# Mutating a nanobody against a NifU C-terminal domain protein

The target was the NIF system FeS cluster assembly NifU C-terminal domain-containing protein from the Terrabacteria group.

Target sequence: MKDKEIEKKINEVLDKIRPYLENDGGSVKFNRYENGVVYVTLVGACAGCPLASSTLEDGIETALVNEIPEVIKVINEN

Starting nanobody, numbered sequentially along the chain: QVQLVESGGGLVQAGGSLRLSCAASGALLLFYDMTWFRQAPGKEREFVAAVNNLGTSTTYLPSVKGRFTISRDNAKNTVYLQMSSLKPEDTAVYYCGGRSLNLPSPGGLPHYWGQGTQVTVSS

The two are predicted to dock like this:
């Protein structure tokens, strides 16, 4: 499996979901992909809220894992 | 542009069953905690059931626990309320509510509401 192809798929999924997050004043930035782990930065009003950001992280992880079998985890670096 | 549309309401005999659906557009419900409320004539809107965004945690009004089941299908962007052992006191307009995980929610109330679907339970 090629990391460039996985990163392309990750960005395609994030591009699809980002408008919905932006509707509510949030967003997500892709940082990097390493060994099945996708690193992102959550942006928005609750990006610094520990409980809210953990739940958002889980939602983004679910979206990515469902589309991209190589992805095993999402980590918010905010 | 978030829209929630309830369906599945109707007239049913006491002891019967109905399944309500709430379909969303303009939002991905994966990023929402979802709630059913109901309002009988002359009464305030009453909490019925809630489910978190992943479907792993549910909460119920005590008087419906064991009779109603909230569930979600994130692939279909839809939330359900399966109602069994219906009683005349369950008669109400049922509303679907969505609480965005991206927005603060003092009091835990939904940010978006549907228009409601009527459930009438006859004796």

Every structure and every effect on binding described here came from computation, not from an experiment.

## 1. Leu28Met + Leu30Phe

In the binder's CDR1, Leu28 lay against target Ile17 and Tyr20, and Leu30 against target Gly59, Thr62 and Ala63. In this model, the pair appeared to leave the binder worse at binding, so the starting design remained the running best.

The variant could not be placed reliably on the target. Both replacements were hydrophobic, so the trouble may have been shape, such as a bulky ring pressed against a helix.

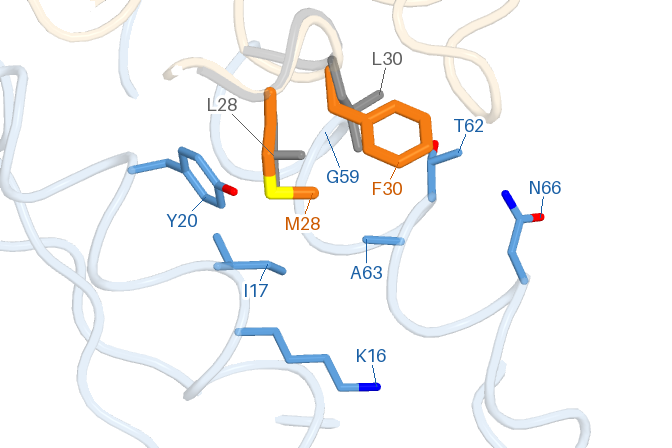
Leu28Met + Leu30Phe near target Ile17, Tyr20, Gly59, Thr62 and Ala63, with old side chains gray, new ones orange and target residues blue. Each close-up shows one of several predicted models, with close polar atoms joined by dashes; some don't hold up in repeat predictions, and the text doesn't count them.

## 2. Leu101Glu + Tyr112Ile

In CDR3, Leu101 touched target Thr55 and Leu56, while Tyr112 hydrogen-bonded to target Asp24. With these mutations, the predicted association seemed to deteriorate, and both were dropped.

No dependable structure emerged. Glutamate would put a charge beside a target leucine, and isoleucine has no hydroxyl to offer the aspartate, so either could have been responsible.

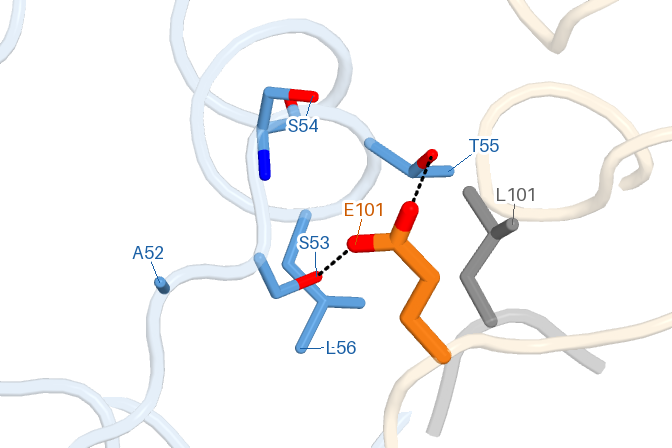
Leu101Glu beside target Ala52, Thr55 and Leu56.

## 3. Asn102Ser + Tyr112Phe

Asn102 in CDR3 rested on target Asp24 and Leu56, and Tyr112 donated its hydrogen bond to that same aspartate. With both mutations present, the binder's hold was predicted to loosen, and neither was kept.

The binding geometry was uncertain. Phenylalanine keeps the ring but lacks the hydroxyl, and serine fills less space than asparagine, so both plausibly weakened the contacts around target Asp24.

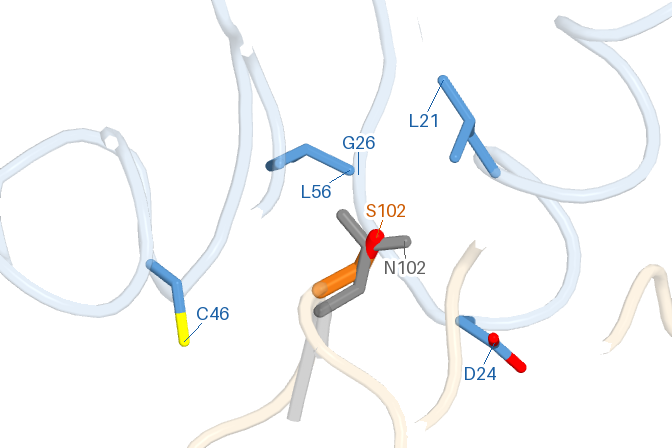
Asn102Ser with target Leu21, Asp24 and Leu56.

## 4. Ala27Lys + Leu54Pro

Ala27 in CDR1 only grazed target Tyr20, and Leu54 in CDR2 leaned on target Asp58. The computed effect on binding, judged against the running best, was a reduction, and the pair was discarded.

There was no trustworthy model of the new contacts. Proline restricts the backbone and may have distorted CDR2, though the lysine could also have contributed.

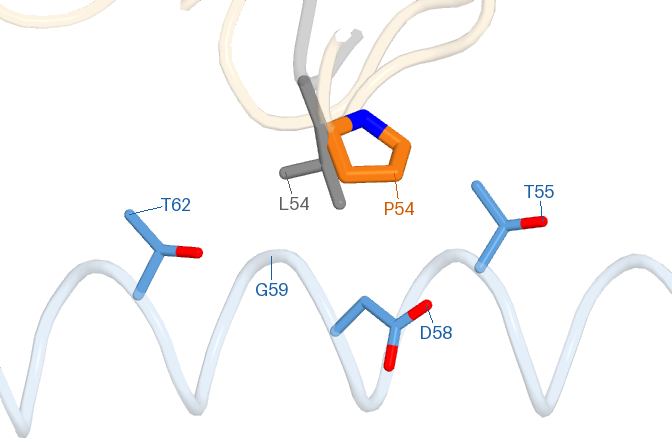
Leu54Pro near target Thr55, Asp58, Gly59 and Thr62.

## 5. Tyr32Asp

Tyr32 in CDR1 also hydrogen-bonded to target Asp24. With Tyr32Asp, the binder was expected to bind far less tightly, so tyrosine stayed.

Although the complex could not be modelled with confidence, this loss belonged to a single mutation. Replacing a hydrogen-bond donor with a carboxylate probably both removed the bond and repelled the target's aspartate.

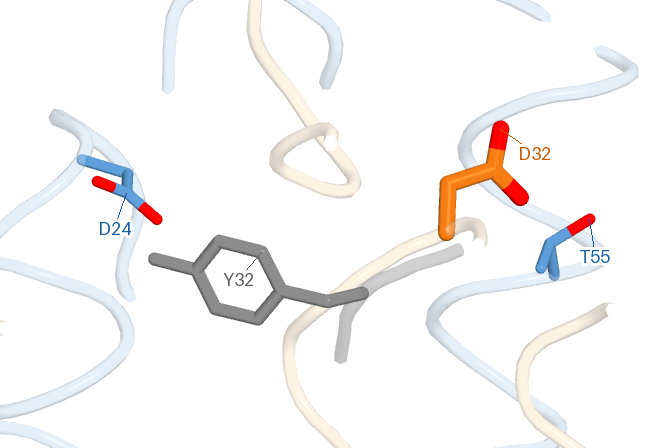
Tyr32Asp, overlaid on the earlier design's pose, with target Asp24 and Thr55.

## 6. His111Asn

His111 in CDR3 had no consistent contact with the target. One would have expected this variant to bind about as tightly as the running best, and it was not adopted.

Asparagine made no lasting contact either, which suggested that this side chain lay outside the interface.

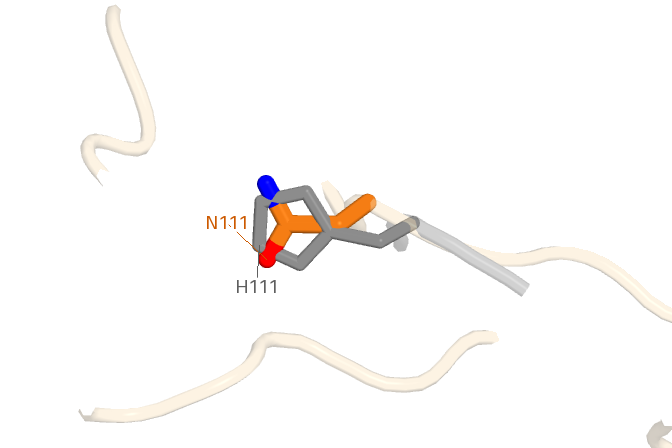
His111Asn, with no target residue near enough to be drawn.

## 7. Phe31Tyr + Leu103Met

Phe31 in CDR1 sat among target Ile17, Leu21, Gly59 and Ile60, and Leu103 in CDR3 touched target Asp24. In this model, the mutations appeared to leave the binder much worse at binding, and they were rejected.

No convincing arrangement was found. Pushing a hydroxyl into a nonpolar patch between helices would cost it its contact with water, a plausible cause, although the methionine was not tested separately.

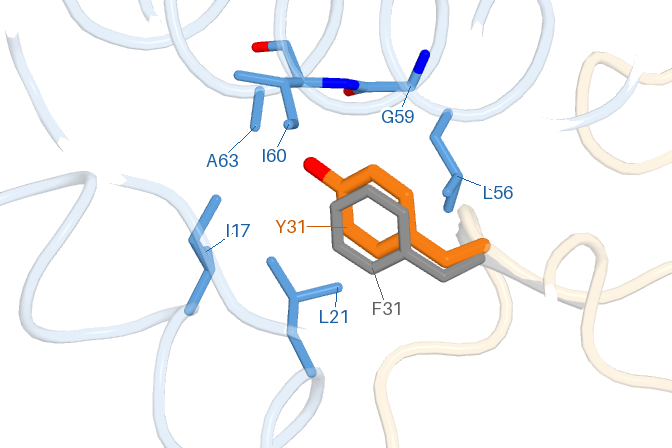
Phe31Tyr, overlaid on the earlier design's pose, among target Ile17, Leu21, Gly59 and Ile60.

## 8. Gly26Trp + Ser100Lys

The binder's Gly26, in CDR1, made a backbone hydrogen bond to target Asn23, while Ser100 in CDR3 touched and hydrogen-bonded to target Asp24. With this pair, the modelled association seemed to weaken, and the running best stood.

The new contacts could not be established. Lysine could in principle pair with the aspartate, but both mutations put large side chains in place of tiny ones and may have caused crowding.

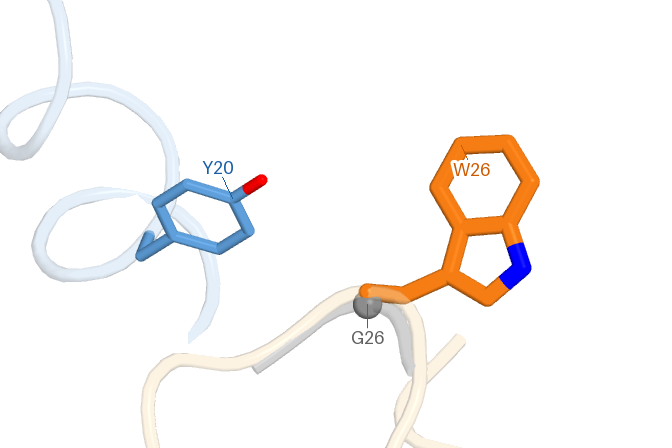
Gly26Trp, overlaid on the earlier design's pose, near target Tyr20.

## 9. Leu28Ser + Leu101Ile

Binder Leu28 covered target Ile17 and Tyr20, and binder Leu101 met target Thr55 and Leu56. Once both were replaced, the binder's hold was predicted to loosen greatly, so the leucines stayed.

The model settled on no clear complex. Serine would give up most of the hydrophobic contact at position 28, and isoleucine's branching near the backbone might have fitted poorly at 101; the two effects could not be separated.

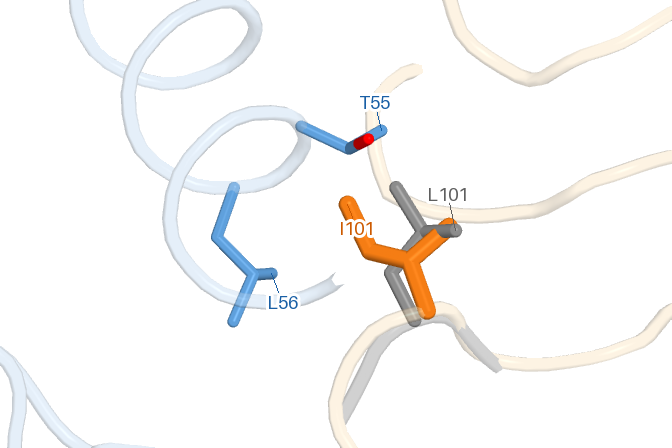
Leu101Ile, overlaid on the earlier design's pose, beside target Thr55 and Leu56.

## 10. Gly26Phe + Asn53Tyr

Binder Gly26 had its backbone bond to target Asn23, and Asn53 in CDR2 just brushed target Thr55 and Gly59. Against the running best, the predicted effect was a reduction in binding, and neither mutation went forward.

The placement was too uncertain to interpret. Both trials with an aromatic residue at binder position 26 had lost ground, perhaps because the loop needed glycine's flexibility, but each included a second mutation.

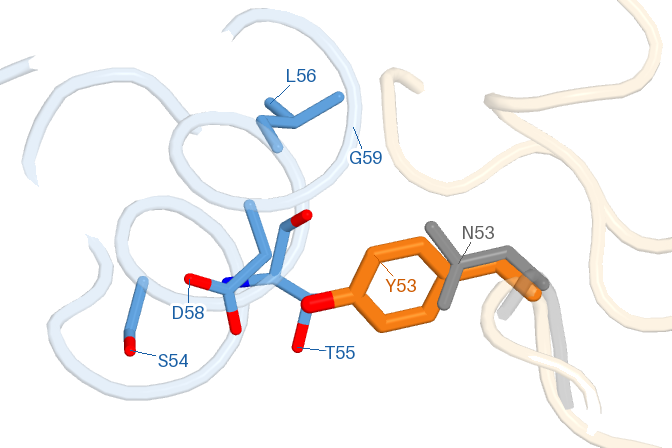
Asn53Tyr, overlaid on the earlier design's pose, near target Thr55, Asp58 and Gly59.

## 11. Asn52Thr + Leu54Ile

In CDR2, Asn52 made no regular contact with the target, and Leu54 lay against target Asp58. With these mutations, the binder was expected to bind more tightly, and the variant became the running best.

Thr52 likewise had no stable partner, and Ile54 still met target Asp58, so the contacts did not explain the gain. Two beta-branched residues may have steadied the loop.

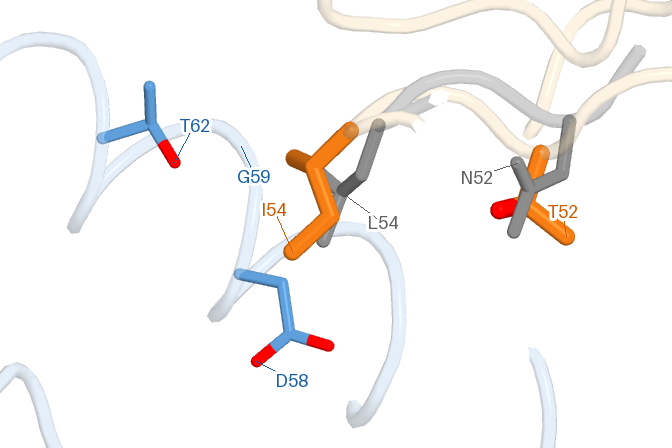
Asn52Thr + Leu54Ile with target Asp58, Gly59 and Thr62.

## 12. Asn102Leu

Binder Asn102 contacted target Asp24 and Leu56. One would have expected the Asn102Leu variant to bind more tightly than the running best, and it was carried forward.

Leucine kept both contacts and also reached target Leu21. A nonpolar side chain probably suited the space between two target leucines better than an amide did.

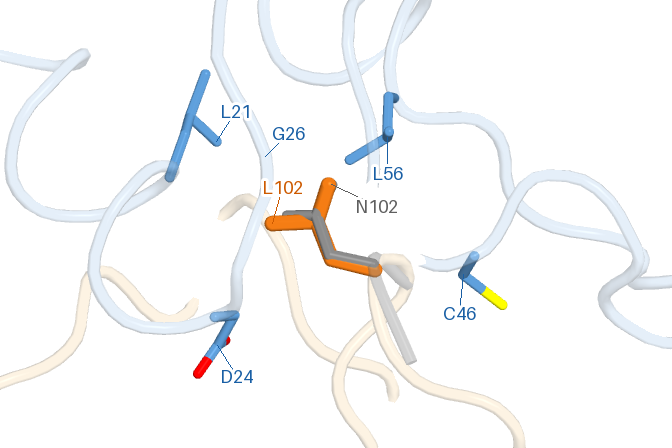
Asn102Leu among target Leu21, Asp24, Gly26 and Leu56.

## 13. Ser100Thr + Leu101Ala

Binder Ser100 hydrogen-bonded to target Asp24, and its neighbour Leu101 rested on target Thr55 and Leu56. In this model, the pair appeared to leave the binder better at binding, and both joined the running best.

Thr100 touched target Asp24 without the hydrogen bond, and Ala101 met target Ala52 and Leu56. Elsewhere, binder Asn53 settled against target Thr55, and binder Leu102 reached target Gly26. The smaller residue at 101 may have let the loops sit closer, though neither mutation was tested alone.

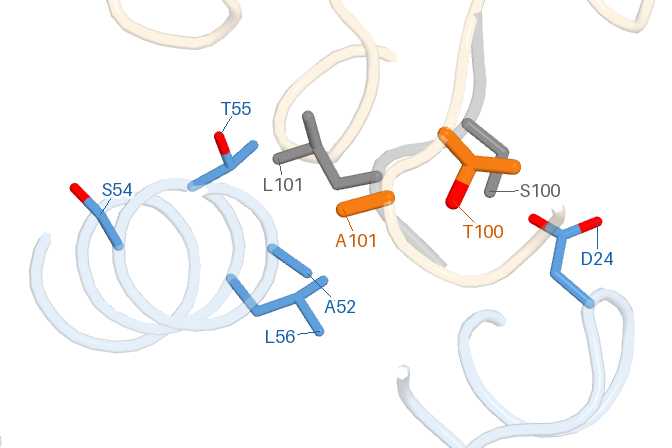
Ser100Thr + Leu101Ala with target Asp24, Ala52, Thr55 and Leu56.

## 14. Ile54Lys

Ile54 in CDR2 lay against target Asp58. The computed effect of lysine, judged against the running best, was a large reduction in binding, so isoleucine stayed.

Lys54 kept that contact and formed salt bridges with target Asp58 and Glu61. However, binder Leu30 lost target Ala63, and binder Ala101 lost target Ala52. Surface salt bridges often barely repay the cost of shedding water, and these may have shifted the binder away from more useful packing.

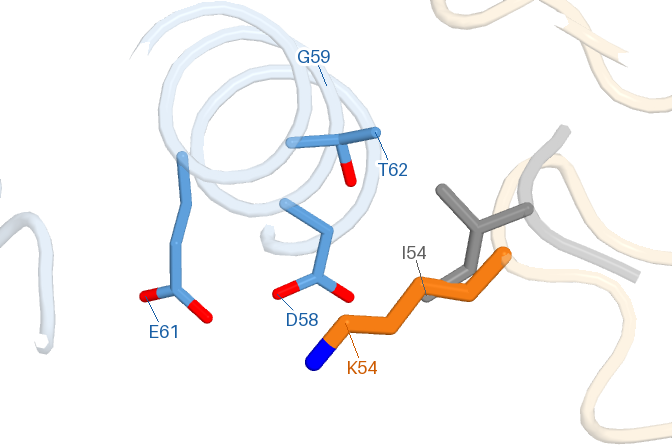
Ile54Lys near target Asp58, Gly59, Glu61 and Thr62.

## 15. Ala27Asp + Leu30Ile

In CDR1, Ala27 lightly touched target Tyr20, and Leu30 spanned target Gly59, Thr62 and Ala63. With this pair, the predicted association seemed to deteriorate, and it was set aside.

Asp27 pressed against target Tyr20 but brought its negative charge near target Asp24, while Ile30 no longer reached target Thr62. Binder Gln1 gained a backbone hydrogen bond to target Asp24, but binder Thr100 lost that aspartate and binder Leu102 lost target Gly26. Repulsion, poorer packing or both could have accounted for the result.

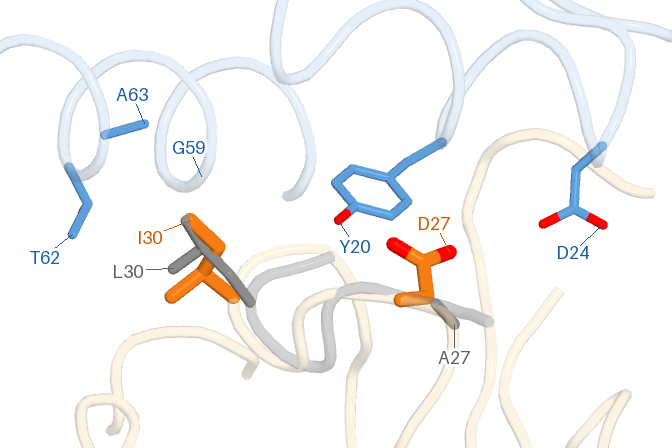
Ala27Asp + Leu30Ile with target Tyr20, Asp24, Gly59, Thr62 and Ala63.

## 16. Asp33Tyr + Leu102Ser

Asp33 in CDR1 only skimmed target Thr55, whereas Leu102 in CDR3 was by now nestled among target Leu21, Asp24, Gly26, Ala45 and Leu56. With both mutations present, the binder's hold was predicted to loosen sharply, and neither was kept.

Tyr33 found no steady partner, and Ser102 retained only target Asp24. Binder Thr100 gained a hydrogen bond to that aspartate and binder Ala101 touched target Thr55, apparently without compensating. Lost hydrophobic packing at 102 was the likeliest cause, consistent with trial 12, although Tyr33 may have added to it.

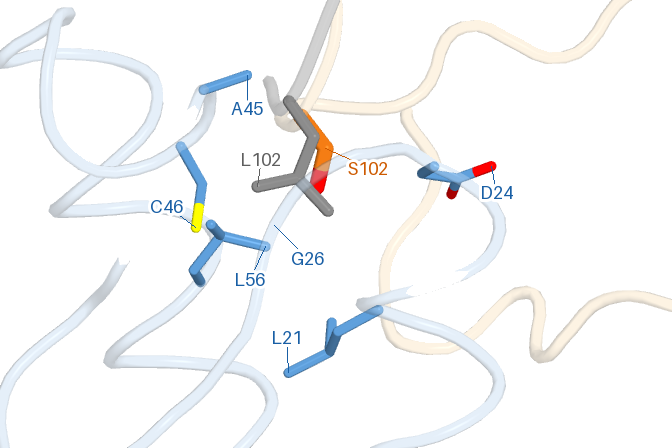
Leu102Ser among target Leu21, Asp24, Gly26, Ala45 and Leu56.

## 17. Leu28Asn

Leu28 in CDR1 still lay across target Ile17 and Tyr20. With Leu28Asn, the binder was expected to bind less tightly, so leucine was retained.

Asn28 kept target Tyr20 but lost Ile17. Asparagine is close to leucine in size, so its polarity was the likely problem.

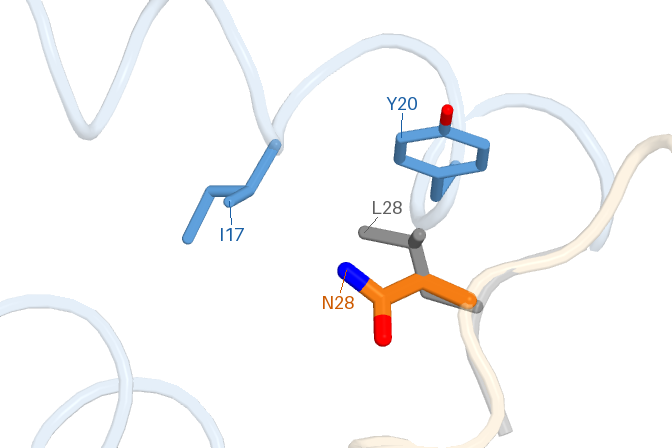
Leu28Asn beside target Ile17 and Tyr20.

## The final design and what the predictions favor

The overall best design came from trial 13 and carried Asn52Thr + Leu54Ile + Ser100Thr + Leu101Ala + Asn102Leu. It was predicted to bind far better than the start, with moderate confidence in its modelled interface.

Final sequence: QVQLVESGGGLVQAGGSLRLSCAASGALLLFYDMTWFRQAPGKEREFVAAVTNIGTSTTYLPSVKGRFTISRDNAKNTVYLQMSSLKPEDTAVYYCGGRTALLPSPGGLPHYWGQGTQVTVSS

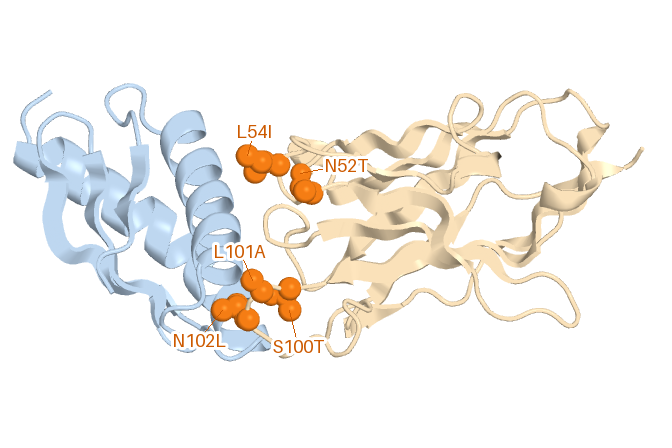
The whole final complex, with the target pale blue, the binder pale orange and side chains that differ from the start as orange spheres.

The predictions favor hydrophobic side chains against this target's helices. On the binder, that means Leu28 on target Ile17 and Tyr20, Leu30 along target Gly59, Thr62 and Ala63, Phe31 between the helices, and Leu102 between target Leu21 and Leu56. Single mutations supported leucine at 28 and 102, while the evidence for 30 and 31 came from pairs.

Around target Asp24, they favor neutral hydrogen-bond donors at binder Tyr32 and Tyr112, with compact Thr100 and Ala101 nearby. In CDR2, they favor Thr52 together with Ile54, alongside Asn53, which hydrogen-bonded to the backbone of target Thr55 in the final model.

They argue against negative charge near target Asp24, polar residues at binder positions 28 and 102, and lysine at 54 despite its salt bridges. More tentatively, since these were tried only in pairs, they also discourage aromatic residues at binder position 26, a hydroxyl on the ring at 31 and proline at 54.